# Mutating a minibinder against a YozE SAM-like domain

The target is a YozE SAM-like domain-containing protein from Paenibacillaceae.

Target sequence: MSFDDLLKDLQGQKDVQEDPNNISLSKLFNDSFMRKHTRHQSFDEFNEKGNFQVQTYEDVSNILEELYDRHVARETDFRDWNHMLDTAKKEYNPS

Starting binder sequence: SREELIEIAEEIAKAERAFNRNIHAITREVIPKADKAGGGEAKFLEKILFNLRQIESRVKKANIKTAESIKRRVEELDN

Computed backbone of the complex, before any changes:
């Protein structure tokens, strides 16, 4: 947790940062999707290439948007993060 | 005391926000220069971008551990 989250918790005020009904990034960006649309074997490999630590939507929100969009554009067929995310959501097949 | 721990957390949160703003400001300035540059200059600027990400990640990880420690200490004081 961040220090801001700690202060909100201790002072009795906490904002919900992530909808628990959102499909996790690991499910959206499974190995099949990553091999189809990128030269990487997994989402972890994609992120490690740029020295990014991403597991959750909050992790992405903490990265400078221009920097992560640049990484997506350089390492995938997508224009930016929103394009990549929207495509993954459209292709997602719940089991 | 509980209040002393909260004051410490507030000061660290302020410092972290300022640190993040500075890292992001530098990153935003370097990006267009790295995209425009060629050869060795481009490689140097890419290394700067990579190192800034690493520094930010390491500081975030350390701050998460510190915040968890403060939370445990406050919980002990509340009991």
């Amino acid at each position: 947790m961040s220090f801001d989250d700690l202060l909100k918790d201790l002072q009795g005020q906490k904002d919900v940062q992530e909808d628990p009904n959102n499909i996790s990034l690991s499910k959206l960006f499974n190995d099949s999707f990553m091999r189809k649309h990128t030269r990487h074997q997994s989402f972890d490999e994609f992120n490690e290439k740029g020295n990014f630590q991403v597991q959750t939507y909050e992790d992405v929100s903490n990265i400078l948007e221009e920097l992560y969009d640049r990484h997506v554009a350089r390492e995938t067929d997508f224009r930016d993060w929103n394009h990549m995310l929207d495509t993954a959501k459209k292709e997602y097949n719940p089991s | 005391s509980r209040e002393e721990l909260i004051e410490i957390a507030e000061e660290i949160a302020k410092a972290e926000r300022a640190f993040n703003r500075n890292i992001h400001a530098i990153t935003r300035e370097v990006i267009p220069k790295a995209d425009k540059a060629g050869g060795g200059e481009a490689k140097f600027l890419e290394k700067i971008l990579f190192n800034l990400r690493q520094i930010e990640s390491r500081v975030k990880k350390a701050n998460i551990k510190t915040a968890e420690s403060i939370k445990r200490r406050v919980e002990e004081l509340d009991n």

All structures and outcomes here are computed predictions, not measurements, and real binding may differ.

## I31V

Ile31, in the binder's first helix, rests against target Glu66, Leu67 and Arg70. I'd call I31V a predicted loser for binding, so the starting design remains the current lead. The model cannot place the mutant reliably on the target. Valine is one carbon shorter and may underfill this patch.

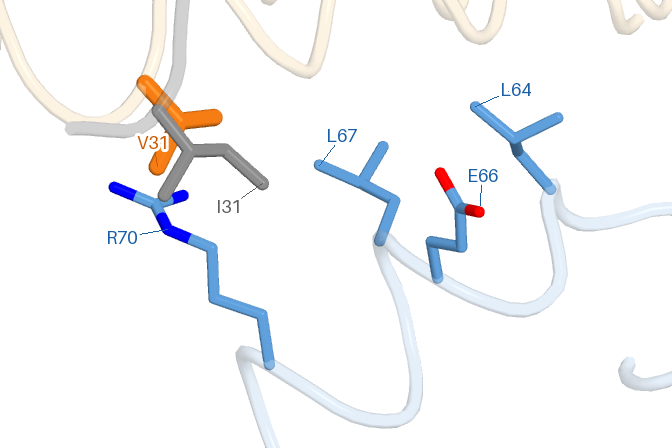
I31V, with the old side chain in gray, the new one in orange, and target Leu64, Glu66, Leu67 and Arg70 in blue. Here and below, any dashes link polar atoms that lie close in one sampled model; the description keeps to bonds found in a majority of the models.

## E46Q

Glu46, in the binder's second helix, forms salt bridges with target Arg70 and Arg74. The likely effect of E46Q is weaker predicted binding than the current lead's. No dependable complex emerges. Glutamine keeps roughly the same shape but is neutral, which suggests that the negative charge matters.

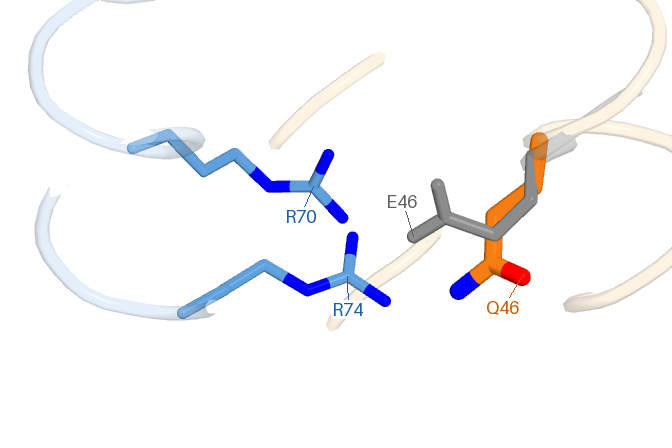
E46Q overlaid on the current lead's pose, with target Arg70 and Arg74.

## A13Y/E46Y/N63I

Binder Ala13, in the first helix, grazes target Phe3, Asp4 and Leu7. In the second helix, Glu46 pairs with the target arginines and Asn63 leans on target Phe3. Think of this trio as a predicted downgrade to binding. Its placement is uncertain. Crowding at position 13 or lost charge at 46 could be responsible, but the effects cannot be separated.

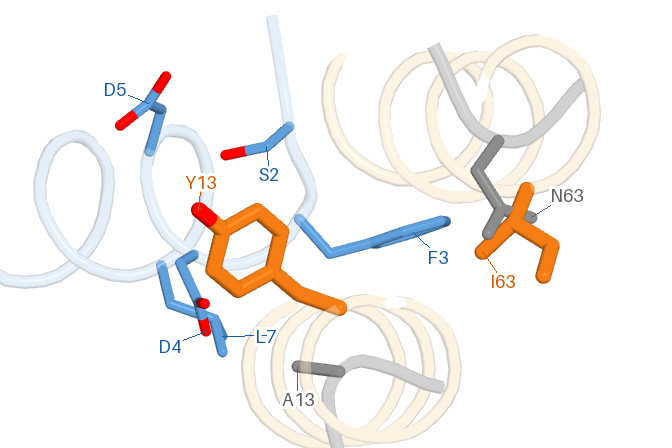
A13Y/N63I overlaid on the current lead's pose, near target Phe3, Asp4 and Leu7.

## E46S

A small, polar serine replaces binder Glu46, the partner of target Arg70 and Arg74. Per the model, E46S probably impairs recognition of the target. There is no trustworthy structure to inspect, but serine presumably lacks both the reach and the charge to hold the arginines.

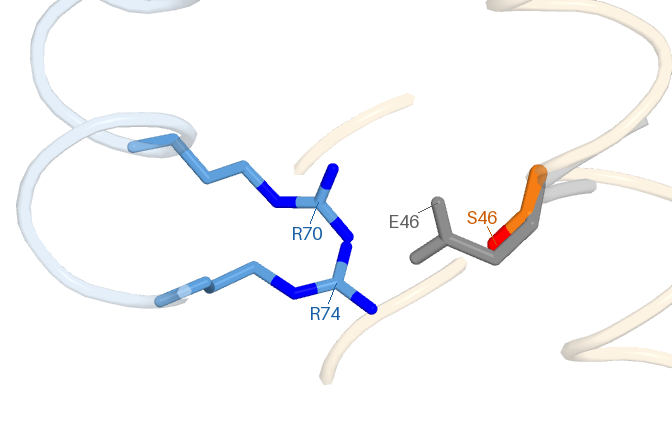
E46S superimposed on the current lead's pose, beside target Arg70 and Arg74.

## L49V

Leu49, in the binder's second helix, only brushes target Arg70. I'd call L49V a loser for modelled binding. The mutant has no clear docking position, and so faint an original contact does not explain why. One possibility is that valine, branched at its beta carbon, suits a helix less well.

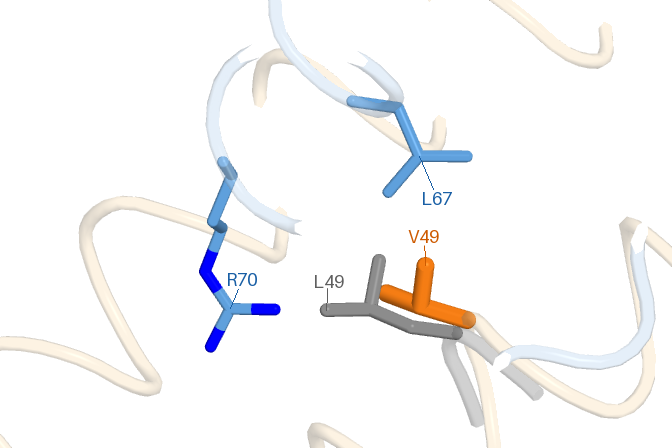
L49V overlaid on the current lead's pose, with target Leu67 and Arg70.

## L49E/S57D/I64Y

Along the binder's second helix, Leu49, Ser57 and Ile64 lightly touch target Arg70, Gln53 and Met1, respectively. The expected effect of these mutations together is that binding gets weaker. The complex is too uncertain to read contacts from, and no single mutation can be blamed.

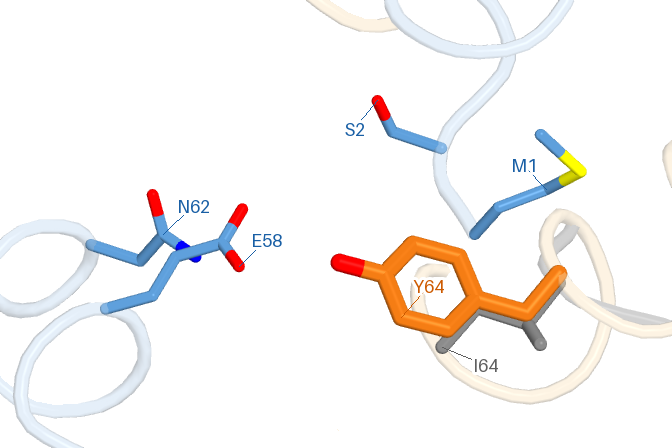
I64Y superimposed on the current lead's pose, near target Met1, Ser2, Glu58 and Asn62.

## E56H

Glu56, in the binder's second helix, makes glancing contact with target Asn62. Think of E56H as a downgrade to predicted binding. The model settles on no convincing arrangement, and the contacts leave the loss unexplained.

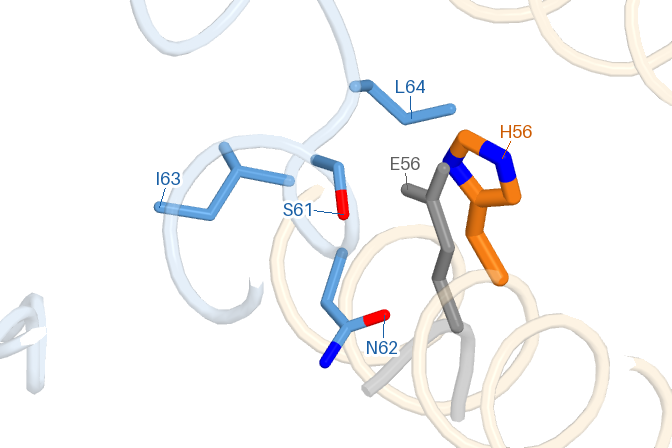
E56H beside target Ser61, Asn62, Ile63 and Leu64.

## S57T

Binder Ser57 just reaches target Gln53, and threonine adds a methyl group while keeping the hydroxyl. Per the model, S57T probably leaves recognition of the target intact. Thr57 sits more fully against target Gln53, apparently to little benefit, and the mutation is not carried forward.

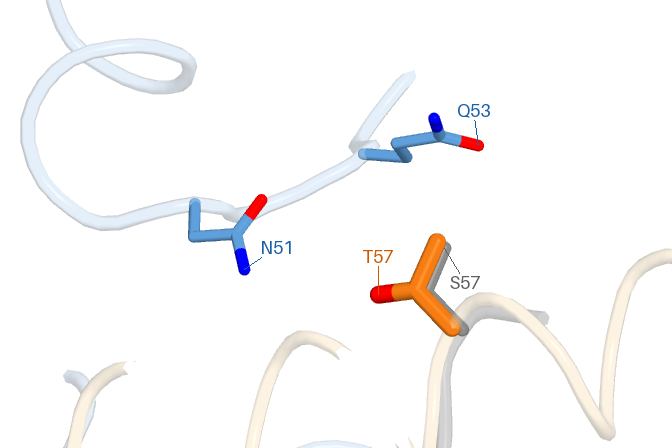
S57T with target Asn51 and Gln53.

## I31F

An aromatic ring replaces binder Ile31 where it meets target Glu66, Leu67 and Arg70. I'd call I31F a loser for predicted binding, with no reliable bound structure. Since the smaller valine also loses, this spot seems to prefer isoleucine's particular size and shape.

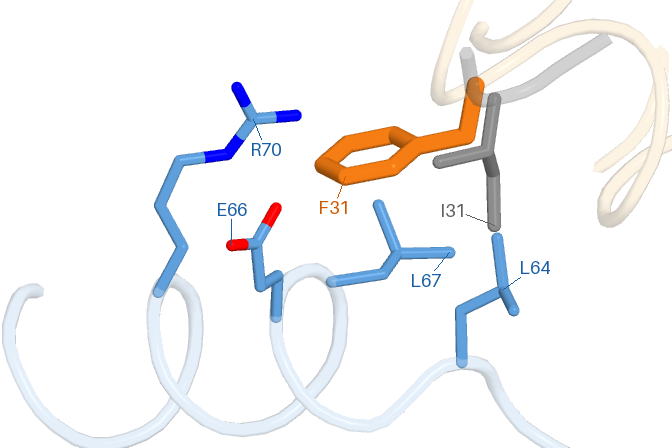
I31F among target Leu64, Glu66, Leu67 and Arg70.

## E46P

Proline takes the place of binder Glu46, opposite its salt-bridge partners, target Arg70 and Arg74. The likely effect is that modelled binding gets weaker. The mutant cannot be docked with confidence. Proline can distort a helix, but lost charge is the simpler inference because it also covers glutamine and serine.

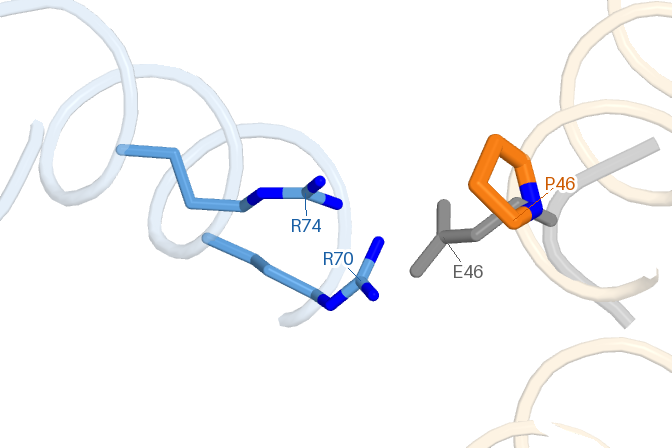
E46P overlaid on the current lead's pose, with target Arg70 and Arg74.

## I6F/I12Y/E46A

In the binder's first helix, Ile6 skims target Leu7, Leu10 and Gln11, while Ile12 lies against target Phe3. Binder Glu46 pairs with the target arginines. Think of this combination as an expected downgrade to binding. Its binding geometry is unresolved. Removing the acid at 46 may be enough to explain that, so we learn little about the new rings.

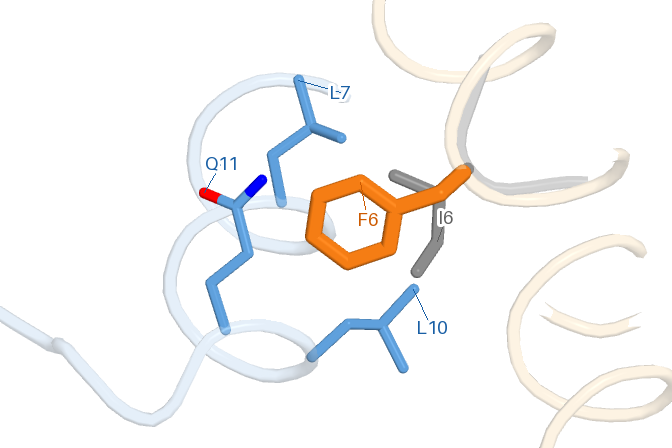
I6F superimposed on the current lead's pose, near target Leu7, Leu10 and Gln11.

## D35L

Asp35, in the binder's first helix, forms a salt bridge with target Arg70. Per the model, D35L probably impairs recognition, and the starting design is still the current lead. No credible complex is predicted. Leucine cannot pair with a charge, so this again suggests that the target's arginines favor acidic partners.

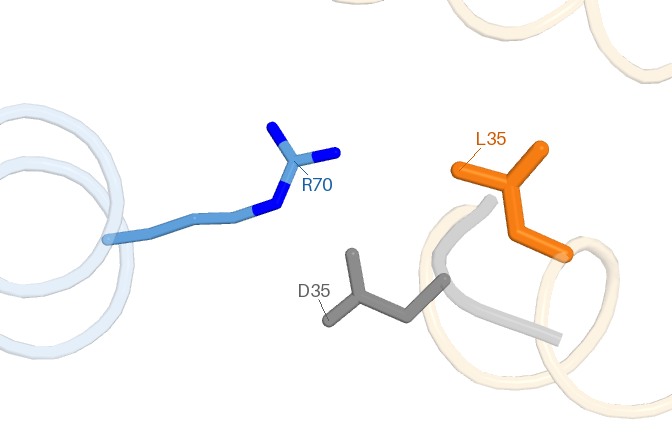
D35L overlaid on the current lead's pose, beside target Arg70.

## R53Q

Arg53, in the binder's second helix, lies against target Phe52 and Leu67. I'd call R53Q a big winner for predicted binding, and it becomes the current lead.

Binder Gln53 hydrogen-bonds to the backbone of target Asn62 and Leu64 and nestles against the target's loop residues Ile63 and Leu64. An amide can both donate and accept hydrogen bonds, which probably suits this exposed backbone better than a long, charged arginine does. Nearby contacts shift too: target Leu64 now meets binder Ile23 instead of His24, Thr27 and Arg28, while binder His24 touches and hydrogen-bonds to target Glu66.

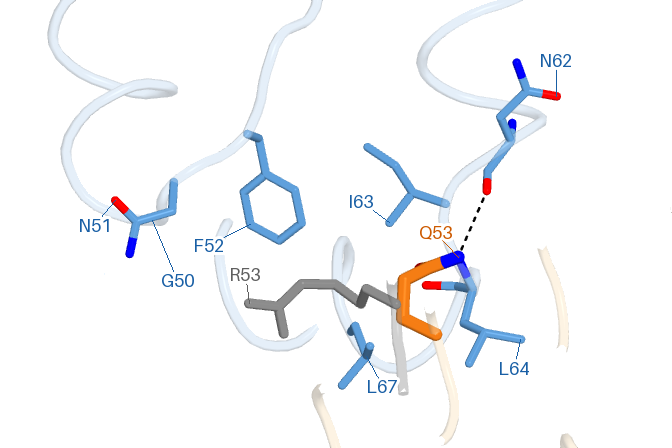
R53Q with target Phe52, Asn62, Ile63, Leu64 and Leu67.

## I23N/L49V/V74Y

In the current lead, binder Ile23, Leu49 and Val74 make hydrophobic contacts with target Leu64, Leu67 and Leu10, respectively. The likely effect of mutating all three is that predicted binding gets far weaker. The model finds no secure fit. A polar asparagine may be a poor partner for leucine, tyrosine may be too bulky, and L49V already lost alone in the starting design, but their shares are unknown.

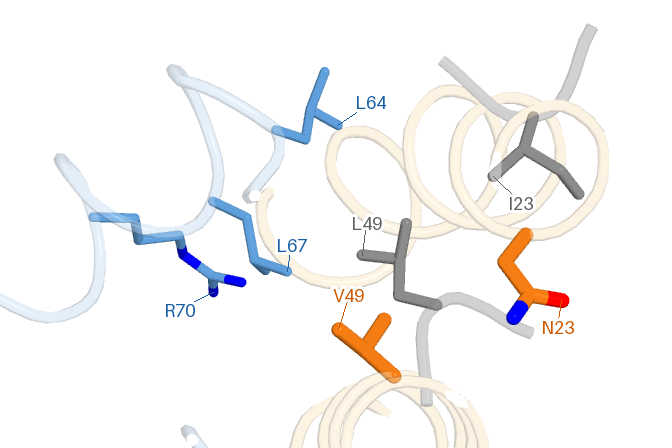
I23N/L49V near target Leu64, Leu67 and Arg70.

## Q53K

Lysine replaces binder Gln53, which touches the target's Ile63–Leu64 loop and hydrogen-bonds to the backbone there. Think of Q53K as a large downgrade to predicted binding. Its new contacts cannot be read with confidence. Like arginine, lysine has a positive side chain that cannot accept hydrogen bonds, supporting the idea that this site favors a neutral amide.

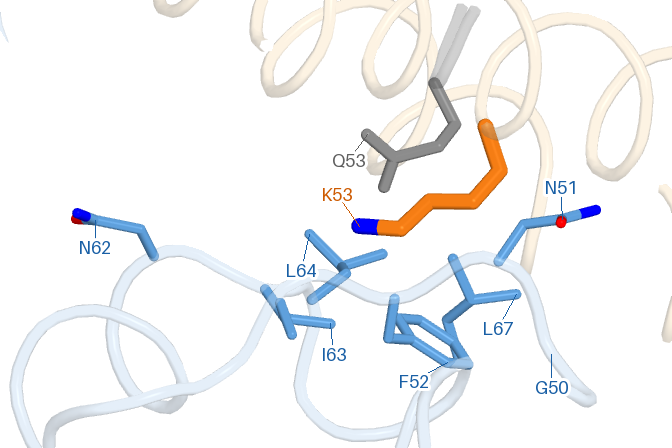
Q53K with target Phe52, Asn62, Ile63, Leu64 and Leu67.

## E56Y

Binder Glu56 now rests on target Leu64. Per the model, E56Y probably enhances recognition of the target, and it joins R53Q in the current lead.

Tyr56 spreads across target Asn62, Ile63 and Leu64. Binder Glu16 gains a hydrogen bond to the backbone of target Phe3, binder Gln53 shifts its packing from target Leu64 to Leu67, and binder Lys60 loses a hydrogen bond to target Asn62. The broad ring probably covers the loop better than glutamate. Histidine's smaller, more polar ring did not help, though it was tried with Arg53 still present.

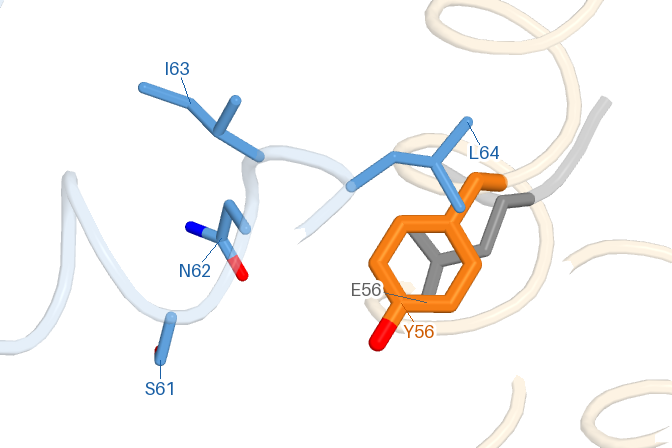
E56Y beside target Ser61, Asn62, Ile63 and Leu64.

## E46D/Q53M/I64Q

Binder Glu46 pairs with target Arg70, binder Gln53 bonds to the backbone of target Asn62 and Leu64, and binder Ile64 grazes target Met1. I'd call this mutant a heavy loser for predicted binding.

Asp46 keeps the salt bridge, Gln64 hydrogen-bonds to target Asn62, and binder Lys60 also settles against that asparagine. Met53 touches target Phe52 and Leu67, as arginine did, without glutamine's backbone hydrogen bonds. Their loss is a plausible cause, although Q53M is not tested alone.

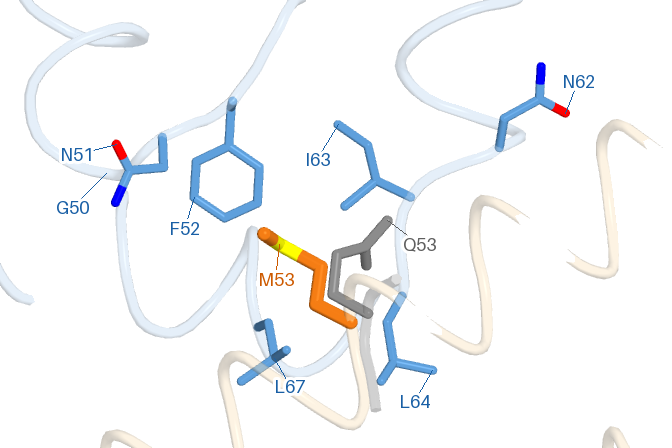
Q53M with target Phe52, Asn62, Ile63, Leu64 and Leu67.

## H24N/K60Y/V74T

His24, in the binder's first helix, touches and hydrogen-bonds to target Glu66. In the second helix, Lys60 bonds to the backbone of target Ser61, and Val74 meets target Leu10. The expected effect of this combination is that binding gets stronger, and all three mutations enter the current lead.

Asn24 hydrogen-bonds to the backbone of target Glu65 and Glu66, Tyr60 lies over target Ser61 and Asn62, and Thr74 keeps the Leu10 contact. Binder Tyr56 and Ser57 gain hydrogen bonds to the target's Ser61 backbone and Asn62, respectively. Binder Ile6 now presses on target Leu10, while binder Glu16 loses its bond to target Phe3. A closer fit along target residues 61–66 may explain the gain, but this mutant alone cannot assign credit.

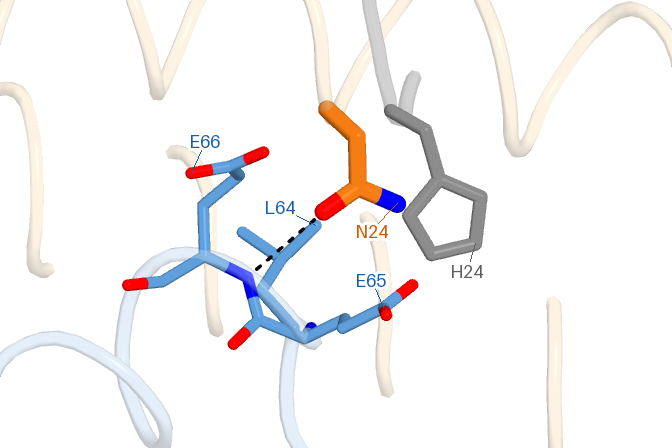
H24N near target Leu64, Glu65 and Glu66.

## N24H

Binder Asn24, bonded to the backbone of target Glu65 and Glu66, reverts to histidine while Tyr60 and Thr74 stay. Think of N24H as a predicted downgrade to binding, so the current lead keeps asparagine.

His24 still touches and hydrogen-bonds to target Glu66, but asparagine's backbone bonds disappear, as does the bond from binder Tyr56 to target Ser61. This isolates a contribution from Asn24, probably because its compact amide fits against the backbone better than a ring.

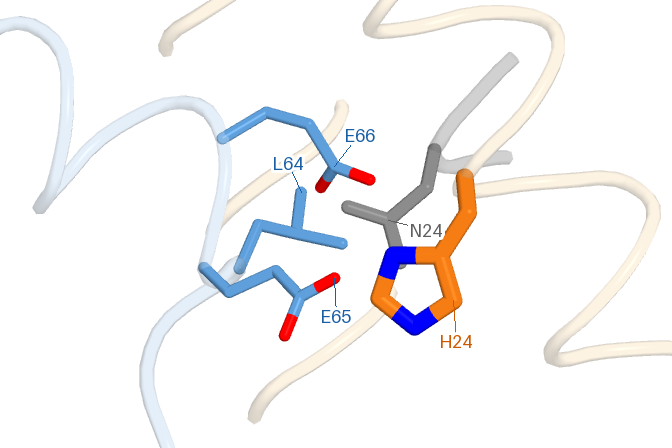
N24H near target Leu64, Glu65 and Glu66.

## The best design: H24N/R53Q/E56Y/K60Y/V74T

This design ranks highest, with a confidently modelled interface and predicted binding far better than the starting design's.

Final binder sequence: SREELIEIAEEIAKAERAFNRNINAITREVIPKADKAGGGEAKFLEKILFNLQQIYSRVYKANIKTAESIKRRTEELDN

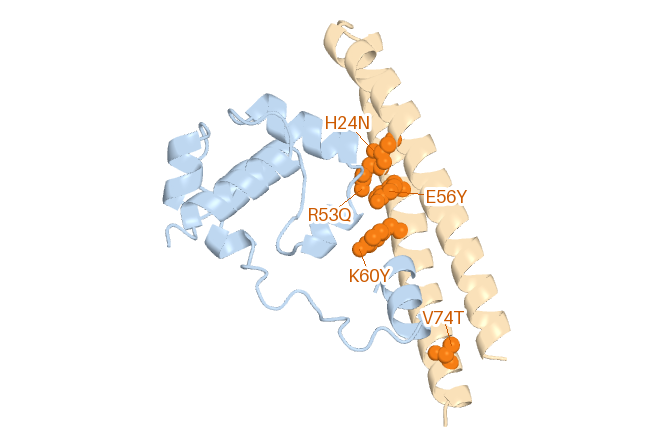
The final complex, with the target in pale blue, the binder in pale orange and the H24N/R53Q/E56Y/K60Y/V74T side chains as orange spheres.

## What this target wants from a binder

Along target Ser61 to Glu66, the predictions favor neutral amides that hydrogen-bond to the backbone: above all binder Gln53, and also Asn24. They favor tyrosine at binder position 56 to cover the Ile63–Leu64 loop. Binder Tyr60 and Thr74 are compatible with this interface, but their individual value is unknown.

Around target Leu64 and Leu67, the favored design uses aliphatic side chains at binder Ile23, Ile31 and Leu49. Next to them, acidic binder Asp35 and Glu46 meet target Arg70 and Arg74. Target Phe3, Leu6, Leu7 and Leu10 form another hydrophobic patch, covered by binder residues including Ile6, Ala9, Ile12, Ala67 and Ile70, though no single mutation probes it.

The predictions argue against removing the charge at binder positions 35 or 46, shrinking or enlarging Ile31, and placing valine at 49 or histidine at 24 or 56. At position 53 they disfavor arginine, lysine and probably methionine, none of which offers glutamine's amide to the target's backbone.